Trial notes on an antibody Fv against an N-acetyltransferase family protein from Serratia

The target is an N-acetyltransferase family protein from Serratia; the sequence used may be one domain of it.

Target sequence: MSGSNALSCQVAEVDGLLVGFQALSADDALPPDTADIATFSRLSPKVRGVGSALFPATLAAAKSHGFKHINATIRADNVGGLAYYHKMGFRDYDRLPQVPLSDGTPVDRIKKRFSV

Starting antibody Fv, with the heavy chain (HC) and light chain (LC) each numbered sequentially: VH: QVQLVQSGAEVKKPGSSVKVSCKASGYDFTDHGLHWVRQAPGQGLEWIGYIIIGYKSTEYNQNFKDKATITADESTNTAYMELSSLRSEDTAFYFCARSNGNVFYWGQGTTVTVSS VL: DIQLTQSPSSLSASVGDRVTMSCKSSQSLYRSKYGKNNLAWYQQKPGKAPKLLIYWADTLESGVPSRFSGSGSGTDFTLTISSLQPEDIATYYCHQYLRRRTFGGGTKLEIK

Co-folded model of the target and the binder:
């Protein structure tokens, strides 16, 4: 997810404070024409629209690398993340049942896809 | 409740083609991948390929890339698998299965018999 | 493509026996993102669709008897039946879901 292994990492700052980032990476578990996306936004202070502001640059990076799709895998209990990717035009296509968190708690994950 | 109902048994001559249907109910058809698996008489399970319904994106086992064509019709909640240039070794039981990541919900299976 | 090799291809055991069977993968099935191996075990009885027993290599599916267990990591995996019952007559398949899908050739289990 950090700079040397990511295909793209777009960051957002407000008054010199990092408020979020959006990373694009390759993933061996995905088809070769599909990139994986991760989006982080700071909870405090909360700045609205961080992911939406970063997505045009992330999409441009996906195009420049020749990807045809972008995959997002989101915890089913992450209501904000699910809503964000839906708003950006990602559609559900599968799920991963009962993926353990670091503490062992099983949580479903939703797979969404965007066509580049 | 998830239900996958496949079309009936088929008897075909070598060199012909067959199209097996799989009608889904009990869930949102586009939210899950749809897979096809074959089992020759007395043999093991062999994954053929899958489709991401909403995007009509397919992937195939390399051994079936020139044999099978997987499609779907969202208006009827039905997936299809067409096998071309049938040979006697294509005689098998064919399952459709809805993906839930690591878990399959299986159809009842369709026998395809290829004989002269 | 990821290949799975099961052994033995068939085995015969008595009711009450501890039974083990093996699945070997041509590539590691471990996914560090989830801390789990992308391997499942299925039971199939004649004329029926496969039934899921184990997923994530060692997680027992709901409703499956506790005599079934899975173990292993990376490329080497084992299904164990701690005390064989008559209803366990079936063919057992390992299945990888890391990338695409692959099934092992199966282990046919019979009761003596």
């Amino acid at each position: 997810m950090s700079g040397s292994n990511a295909l793209s990492c777009q960051v957002a700052e407000v008054d010199g404070l990092l408020v979020g980032f959006q990373a694009l990476s390759a993933d061996d578990a995905l088809p070769p024409d599909t990139a994986d996306i991760a989006t982080f936004s700071r909870l405090s202070p909360k700045v609205r629209g961080v992911g939406s502001a970063l997505f045009p640059a992330t999409l441009a990076a996906a195009k420049s690398h020749g990807f045809k799709h972008i995959n997002a895998t989101i915890r089913a209990d992450n209501v904000g993340g699910l809503a964000y990717y839906h708003k950006m035009g990602f559609r559900d296509y599968d799920r991963l049942p009962q993926v353990p968190l670091s503490d062992g708690t099983p949580v479903d994950r939703i797979k969404k896809r965007f066509s580049v | 409740q998830v239900q996958l109902v496949q079309s009936g048994a088929e008897v075909k001559k070598p060199g012909s083609s067959v199209k097996v249907s799989c009608k889904a109910s009990g869930y949102d058809f586009t939210d899950h991948g749809l897979h096809w698996v074959r089992q020759a008489p007395g043999q093991g399970l062999e994954w053929i390929g899958y489709i991401i319904i909403g995007y009509k994106s397919t992937e195939y086992n390399q051994n079936f890339k020139d044999k099978a064509t997987i499609t779907a019709d969202e208006s009827t909640n039905t997936a299809y698998m067409e096998l071309s240039s049938l040979r006697s070794e294509d005689t098998a039981f064919y399952f459709c299965a809805r993906s839930n990541g690591n878990v399959f919900y299986w159809g009842q299976g369709t026998t395809v018999t290829v004989s002269s | 493509d990821i290949q799975l090799t099961q052994s033995p291809s068939s085995l015969s055991a008595s009711v009450g026996d501890r039974v083990t069977m093996s699945c070997k993968s041509s590539q590691s099935l471990y996914r560090s993102k989830y801390g789990k191996n992308n391997l499942a075990w299925y039971q199939q009885k004649p004329g029926k669709a496969p039934k899921l027993l184990i997923y994530w290599a060692d997680t027992l599916e709901s409703g499956v008897p506790s005599r079934f267990s899975g173990s292993g990591s990376g490329t080497d995996f084992t299904l164990t039946i701690s005390s064989l019952q008559p209803e366990d007559i079936a063919t057992y398949y390992c299945h990888q879901y890391l990338r695409r899908r692959t099934f092992g050739g199966g282990t046919k289990l019979e009761i003596k």

Every structure here is computed, and the effect of each sequence change is inferred from how a structure prediction model rates the interface; nothing is measured.

Trial 1 makes the substitution LC R99S in the starting design. Predicted classification: strongly affinity-reducing. The starting design stays the best so far. R99 sits in CDR-L3, where it packs against the target's A29 and L30 and its side chain hydrogen-bonds to the backbone of L30. With S99 the model no longer settles on a reliable pose, so no new contacts can be read. A likely reason is reach: serine is much shorter than arginine and probably cannot cover the same loop.

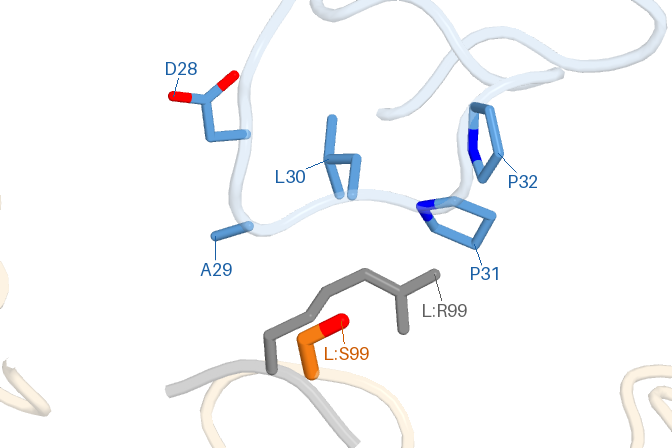
LC R99S, with the old side chain in gray, the new one in orange and the target's D28, A29, L30, P31 and P32 in blue. These views use one predicted model apiece and draw its polar contacts as dashes; the text counts only contacts that most of the models share.

Trial 2 turns to CDR-H3 with HC S99E. After this substitution, the predicted affinity for the target is much lower, and the best design so far is unchanged. The original S99 is a small polar residue that hydrogen-bonds to the target's D94. With E99 the model gives no dependable placement of the complex, so the fate of that hydrogen bond is unknown. Glutamate is considerably larger than serine, and the space beside D94 may not admit the extra bulk.

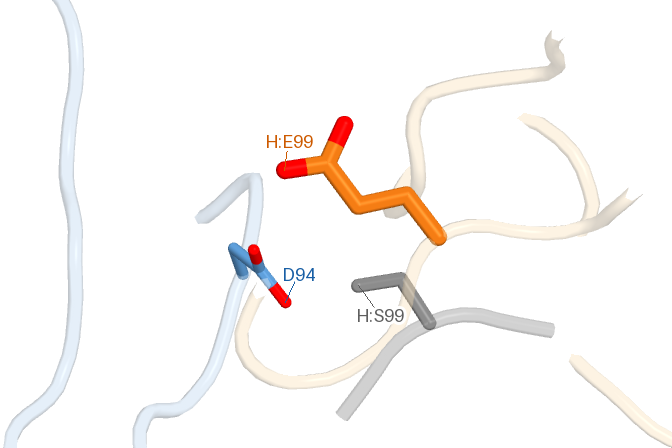
HC S99E beside the target's D94.

Trial 3 tests HC Y55F, in CDR-H2. The interaction made by this variant is predicted to gain a great deal of strength over the best design so far, so F55 is carried forward. Y55 packs on the target's R91 and R113, and its side chain also hydrogen-bonds to the backbone of both. F55 gives up those hydrogen bonds but keeps the packing on both arginines. Nearby, HC S57 picks up a hydrogen bond to R113. The ring appears to matter more here than the hydroxyl, which may cost more to bury than its hydrogen bonds return.

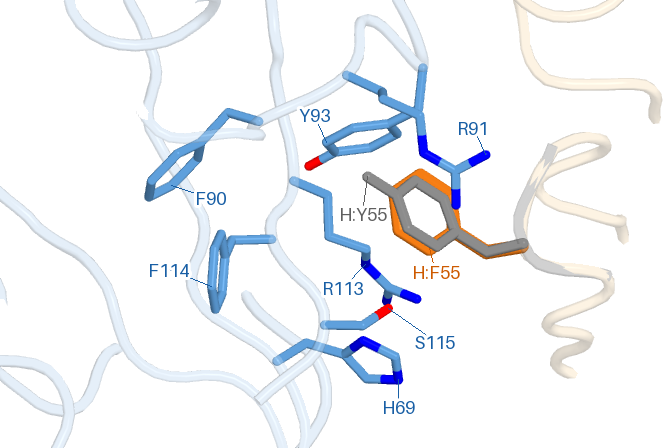
HC Y55F with the target's H69, F90, R91, Y93, R113, F114 and S115.

Trial 4 stays at the same position with HC F55E. Predicted classification: strongly affinity-reducing. F55 is kept. Since the target's R91 and R113 lie against this residue, a negative charge might look attractive on paper. The model, however, finds no trustworthy pose for E55, and no contact with either arginine can be claimed. What is certainly gone is the aromatic ring, and the loss of its broad, nonpolar surface is the simplest explanation. Opposite charge alone does not seem to replace it.

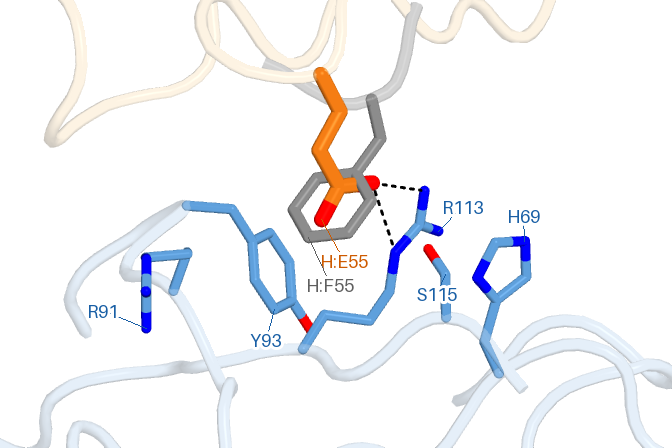
HC F55E with the target's H69, R91, Y93, R113 and S115.

Trial 5 moves two residues along CDR-H2 with HC S57W. After this substitution, the predicted affinity for the target is lower, and the best design so far keeps S57. That serine hydrogen-bonds to the target's R113, a contact that appeared when F55 came in. W57 loses it and packs on the target's P31 instead. Tryptophan beside proline is often a favorable pairing, yet here it does not make up the difference. The site probably suits a small polar side chain better than a bulky one.

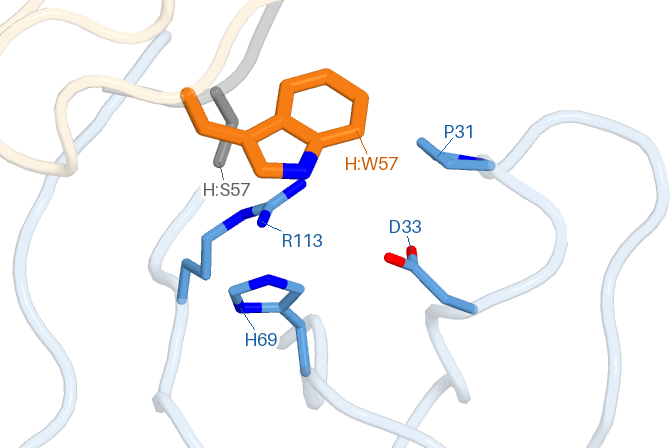
HC S57W with the target's P31, D33, H69 and R113.

Trial 6 tries a charged side chain at that position, HC S57E. The interaction made by this variant is predicted to lose strength against the best design so far, so S57 stays. E57 might be expected to pair with the positive charge of the target's R113, but the modelled contact is with H69, and the serine's hydrogen bond to R113 is absent. HC I52 now packs on R113, which evidently is not enough compensation. As with W57, the larger side chain is turned to a different neighbor, and the loss of the R113 hydrogen bond may explain the decline.

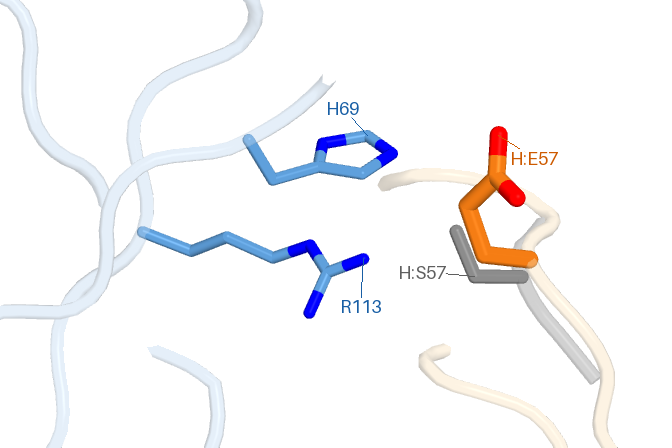
HC S57E with the target's H69 and R113.

Trial 7 returns to CDR-H3 with HC S99R. Predicted classification: strongly affinity-reducing. S99 remains in the best design so far. In charge terms this is the reverse of E99: arginine is positive and the target's D94 negative, so attraction is plausible. Even so, the model cannot place the variant with confidence, and no R99 contact can be described. E99 and R99 carry opposite charges but share greater size, which makes crowding a better inference than charge for both results. The small serine, with its hydrogen bond to D94, is still the preferred choice.

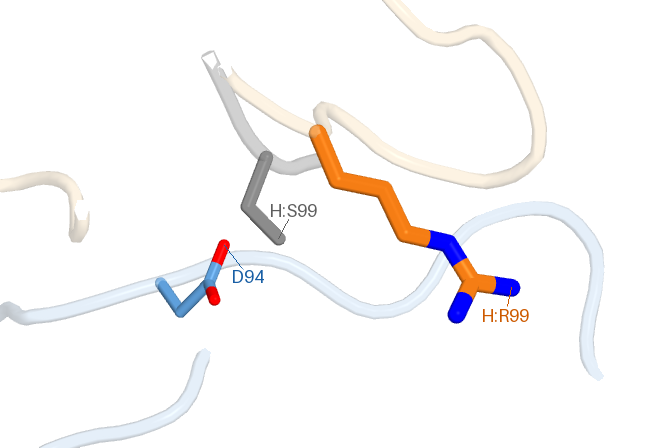
HC S99R laid onto the earlier design's pose, beside the target's D94.

Trial 8 changes the next residue of CDR-H3, HC N100G. After this substitution, the predicted affinity for the target is much lower, and N100 is retained. The asparagine packs on the target's R95. Glycine has no side chain to offer in its place, and the model returns no firm pose for the variant. Two effects could contribute: the missing contact with R95, and the added flexibility that glycine usually gives a loop. The prediction does not separate them.

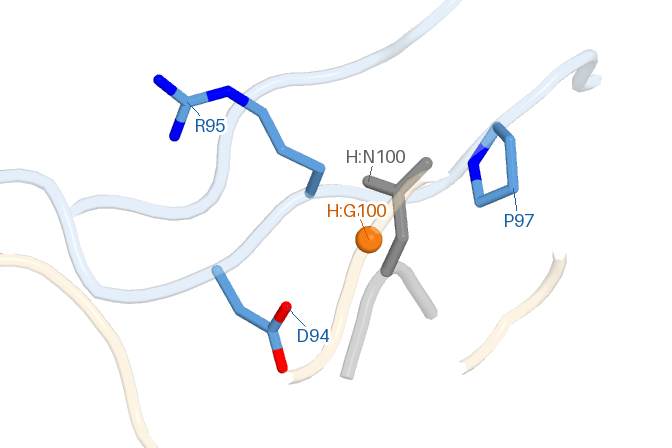
HC N100G laid onto the earlier design's pose, with the target's D94, R95 and P97.

Trial 9 makes a gentle change in CDR-H2, HC I52L. The interaction made by this variant is predicted to keep the strength of the best design so far, neither clearly better nor worse, so I52 is retained. Isoleucine packs on the target's Y93, and leucine does the same. HC F55 also comes into contact with Y93, without a visible benefit. The two side chains are similar in size and both are nonpolar, which fits the small effect: this spot seems to ask for aliphatic bulk rather than one exact shape.

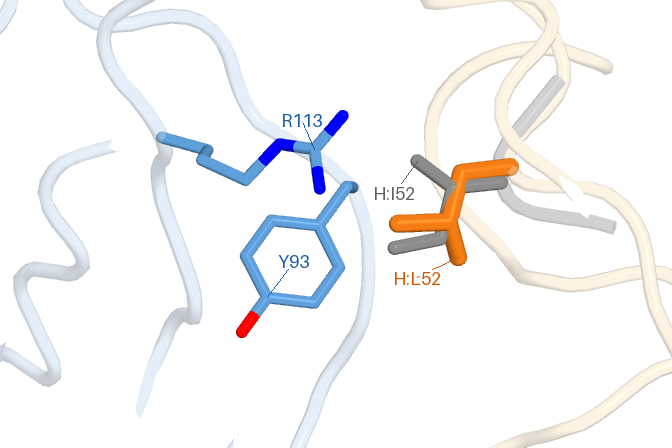
HC I52L with the target's Y93 and R113.

Trial 10 removes a large side chain from CDR-L2 with LC W56G. Predicted classification: strongly affinity-reducing. W56 stays. The tryptophan does two jobs: its side chain hydrogen-bonds to the backbone of the target's P97 and Q98, and its surface packs on V99. Glycine can do neither, and the model no longer offers a credible pose. Losing both the packing and the hydrogen bonds is a sufficient explanation, although this single variant cannot say which matters more.

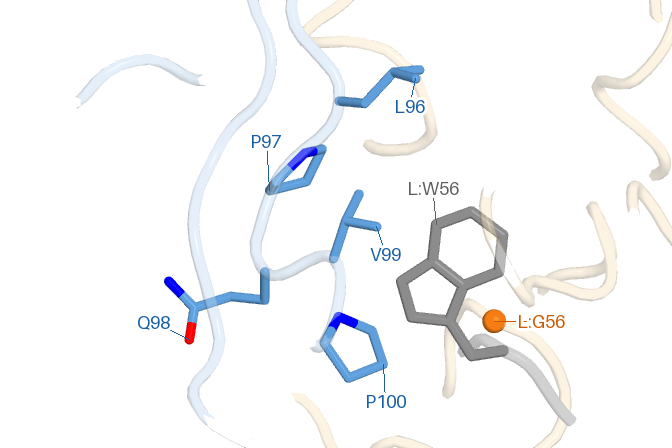
LC W56G with the target's L96, P97, Q98, V99 and P100.

Trial 11 substitutes a residue in CDR-L3, LC L98Y. After this substitution, the predicted affinity for the target is higher, and Y98 joins F55 in the best design so far. L98 is nearly idle, making only marginal contact with the target's A29. Y98 packs on both D28 and A29 and hydrogen-bonds to D28, while LC R31 also comes to pack on A29. Tyrosine suits this mixed surface: its ring can lie against the alanine while its hydroxyl offers a polar partner to the aspartate. Those added contacts probably account for the gain.

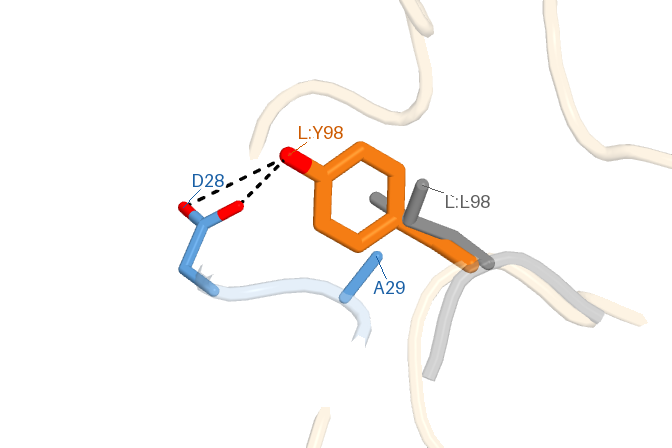
LC L98Y with the target's D28 and A29.

Trial 12 goes back to the neighboring position with LC R99K. The interaction made by this variant is predicted to lose strength against the best design so far, and R99 is kept. Lysine preserves the positive charge and still packs on the target's A29, but it loses both the packing on L30 and the hydrogen bond to the L30 backbone. HC E59 also drops its packing on P31. Charge alone therefore seems insufficient; arginine's larger polar end group probably serves this loop better.

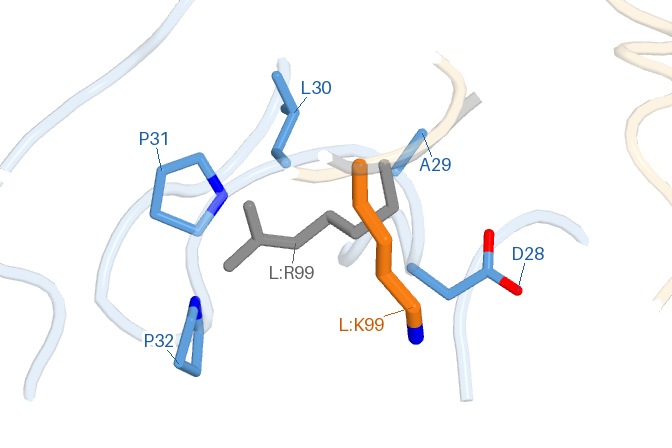
LC R99K with the target's D28, A29, L30, P31 and P32.

Trial 13 replaces the same arginine with a long, uncharged side chain, LC R99M. Predicted classification: strongly affinity-reducing. R99 stays. M99 makes only slight contact with the target's D28 and A29, and everything R99 does at L30 is lost. Farther away, HC D31 no longer packs on the target's R95, nor HC E59 on P31. Methionine has length but neither charge nor hydrogen-bonding ability at its tip, so length by itself appears to be a poor substitute for arginine.

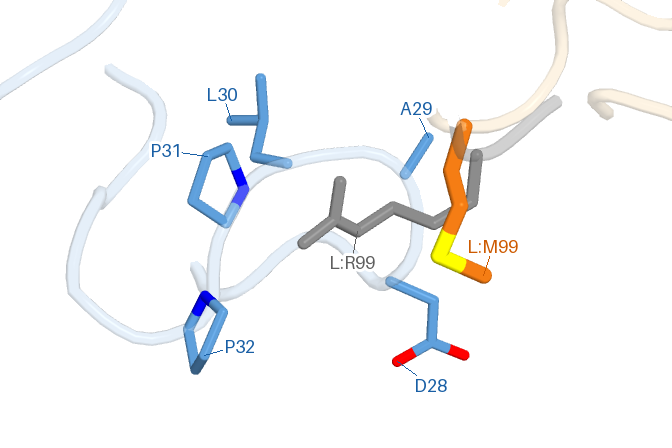
LC R99M with the target's D28, A29, L30, P31 and P32.

Trial 14 repeats LC R99S, now in a design that carries F55 and Y98. After this substitution, the predicted affinity for the target is again much lower, and R99 is retained. This time contacts can be read: S99 only grazes the target's D28 and A29, with nothing left at L30. The heavy chain shifts too, as D31 loses its packing and salt bridge with R95, and H32 its packing on R95. The improved surroundings do not rescue the short side chain, which fits the earlier inference about reach.

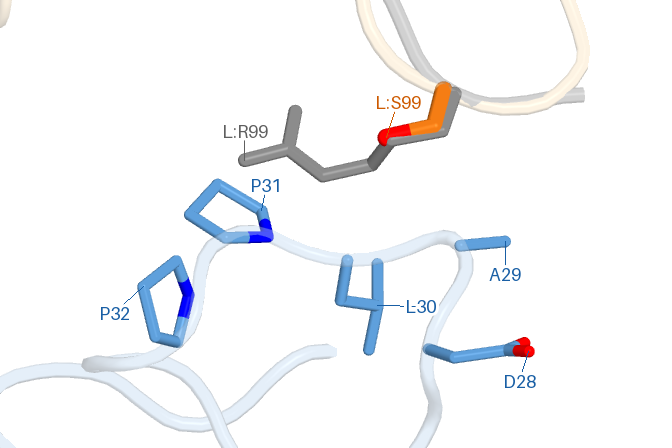
LC R99S in the improved design, with the target's D28, A29, L30, P31 and P32.

Trial 15 restores the original residue in CDR-H2, HC F55Y. The interaction made by this variant is predicted to lose a great deal of strength against the best design so far, so F55 stays. Y55 still packs on the target's R91 and R113, and its side chain regains a hydrogen bond to the R113 backbone. Yet HC D31 loses its packing and salt bridge with R95, and LC W56 its hydrogen bond to the Q98 backbone. The result mirrors the one for Y55F, supporting the view that the hydroxyl is unwelcome here despite the hydrogen bond it makes.

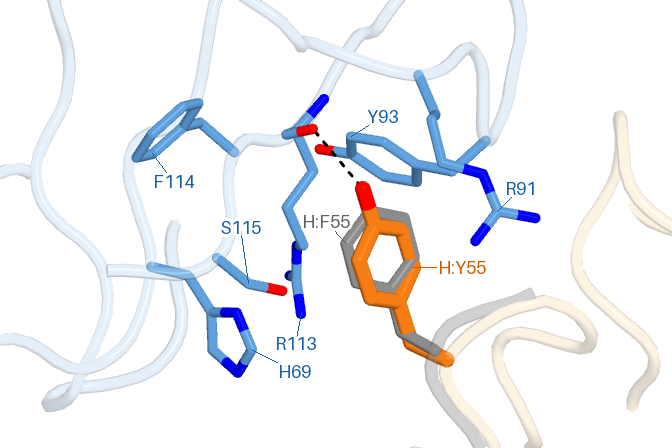
HC F55Y with the target's H69, R91, Y93, R113, F114 and S115.

Trial 16 places a charged side chain in CDR-H1, HC G33E. Predicted classification: affinity-enhancing. E33 is carried forward with F55 and Y98. G33 contributes a backbone-to-backbone hydrogen bond with the target's Y93, and E33 preserves it. The new side chain packs on D94, but it also brings like charge close to that aspartate, and HC D31 loses its packing and salt bridge with R95. The added packing may help, but these contacts do not really explain the gain.

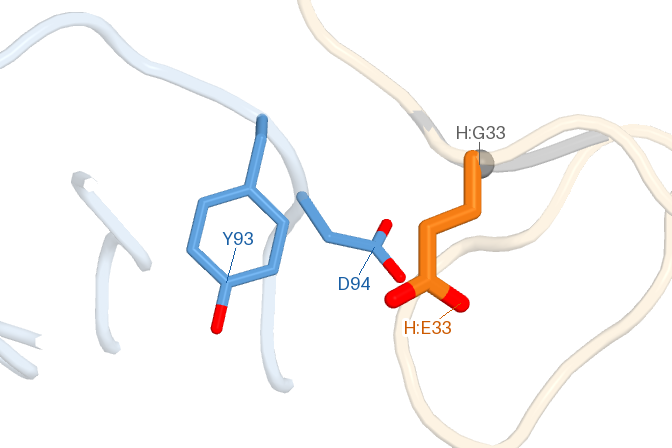
HC G33E with the target's Y93 and D94.

The overall best design is therefore the one from trial 16, which combines HC G33E, HC Y55F and LC L98Y. Its interface is modelled with confidence, and its predicted affinity is much higher than that of the starting design.

Final design, heavy chain then light chain: VH: QVQLVQSGAEVKKPGSSVKVSCKASGYDFTDHELHWVRQAPGQGLEWIGYIIIGFKSTEYNQNFKDKATITADESTNTAYMELSSLRSEDTAFYFCARSNGNVFYWGQGTTVTVSS VL: DIQLTQSPSSLSASVGDRVTMSCKSSQSLYRSKYGKNNLAWYQQKPGKAPKLLIYWADTLESGVPSRFSGSGSGTDFTLTISSLQPEDIATYYCHQYYRRRTFGGGTKLEIK

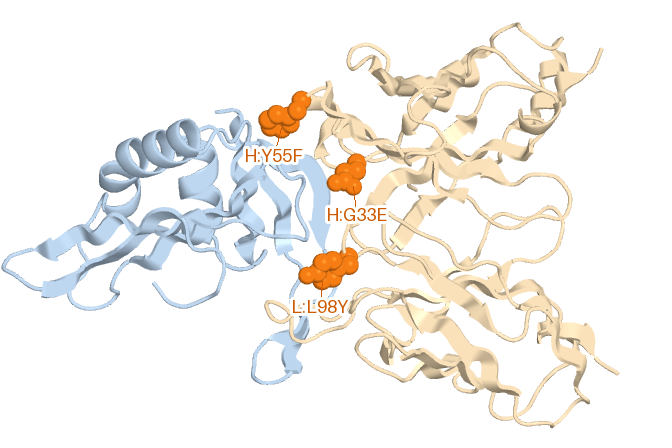
The whole final complex, with the target in pale blue, the binder in pale orange and the side chains that differ from the start as orange spheres.

Taken together, the predictions favor a binder that fits a different kind of side chain to each part of this target. At LC 99, facing the target's A29 and L30, they favor arginine: lysine falls short, and methionine and serine fall much further. Beside it, LC 98 favors tyrosine over leucine, with packing on D28 and A29 and a hydrogen bond to D28. At HC 55, against R91 and R113, the favored residue is phenylalanine, an aromatic ring without a hydroxyl; both tyrosine and glutamate do much worse.

Small polar residues are favored at HC 99, by D94, and at HC 57, by R113. Larger replacements fail at both, even where their charge is opposite to the target residue's. HC 52 accepts isoleucine or leucine against Y93. LC W56 and HC N100 appear important, though only glycine was tried at either, so other side chains remain open. HC 33 favors glutamate over glycine, but with the reason unclear this is weak grounds for placing acids near D94 in general. The salt bridges from LC R31 to D27, and from LC K33 to D27 and D36, persist in the final model, but no trial tests them.

What to avoid, on these predictions, is trimming the large side chains that cover the target's loops, crowding the small serines, and trusting charge or an extra hydrogen bond to make up for a poor fit.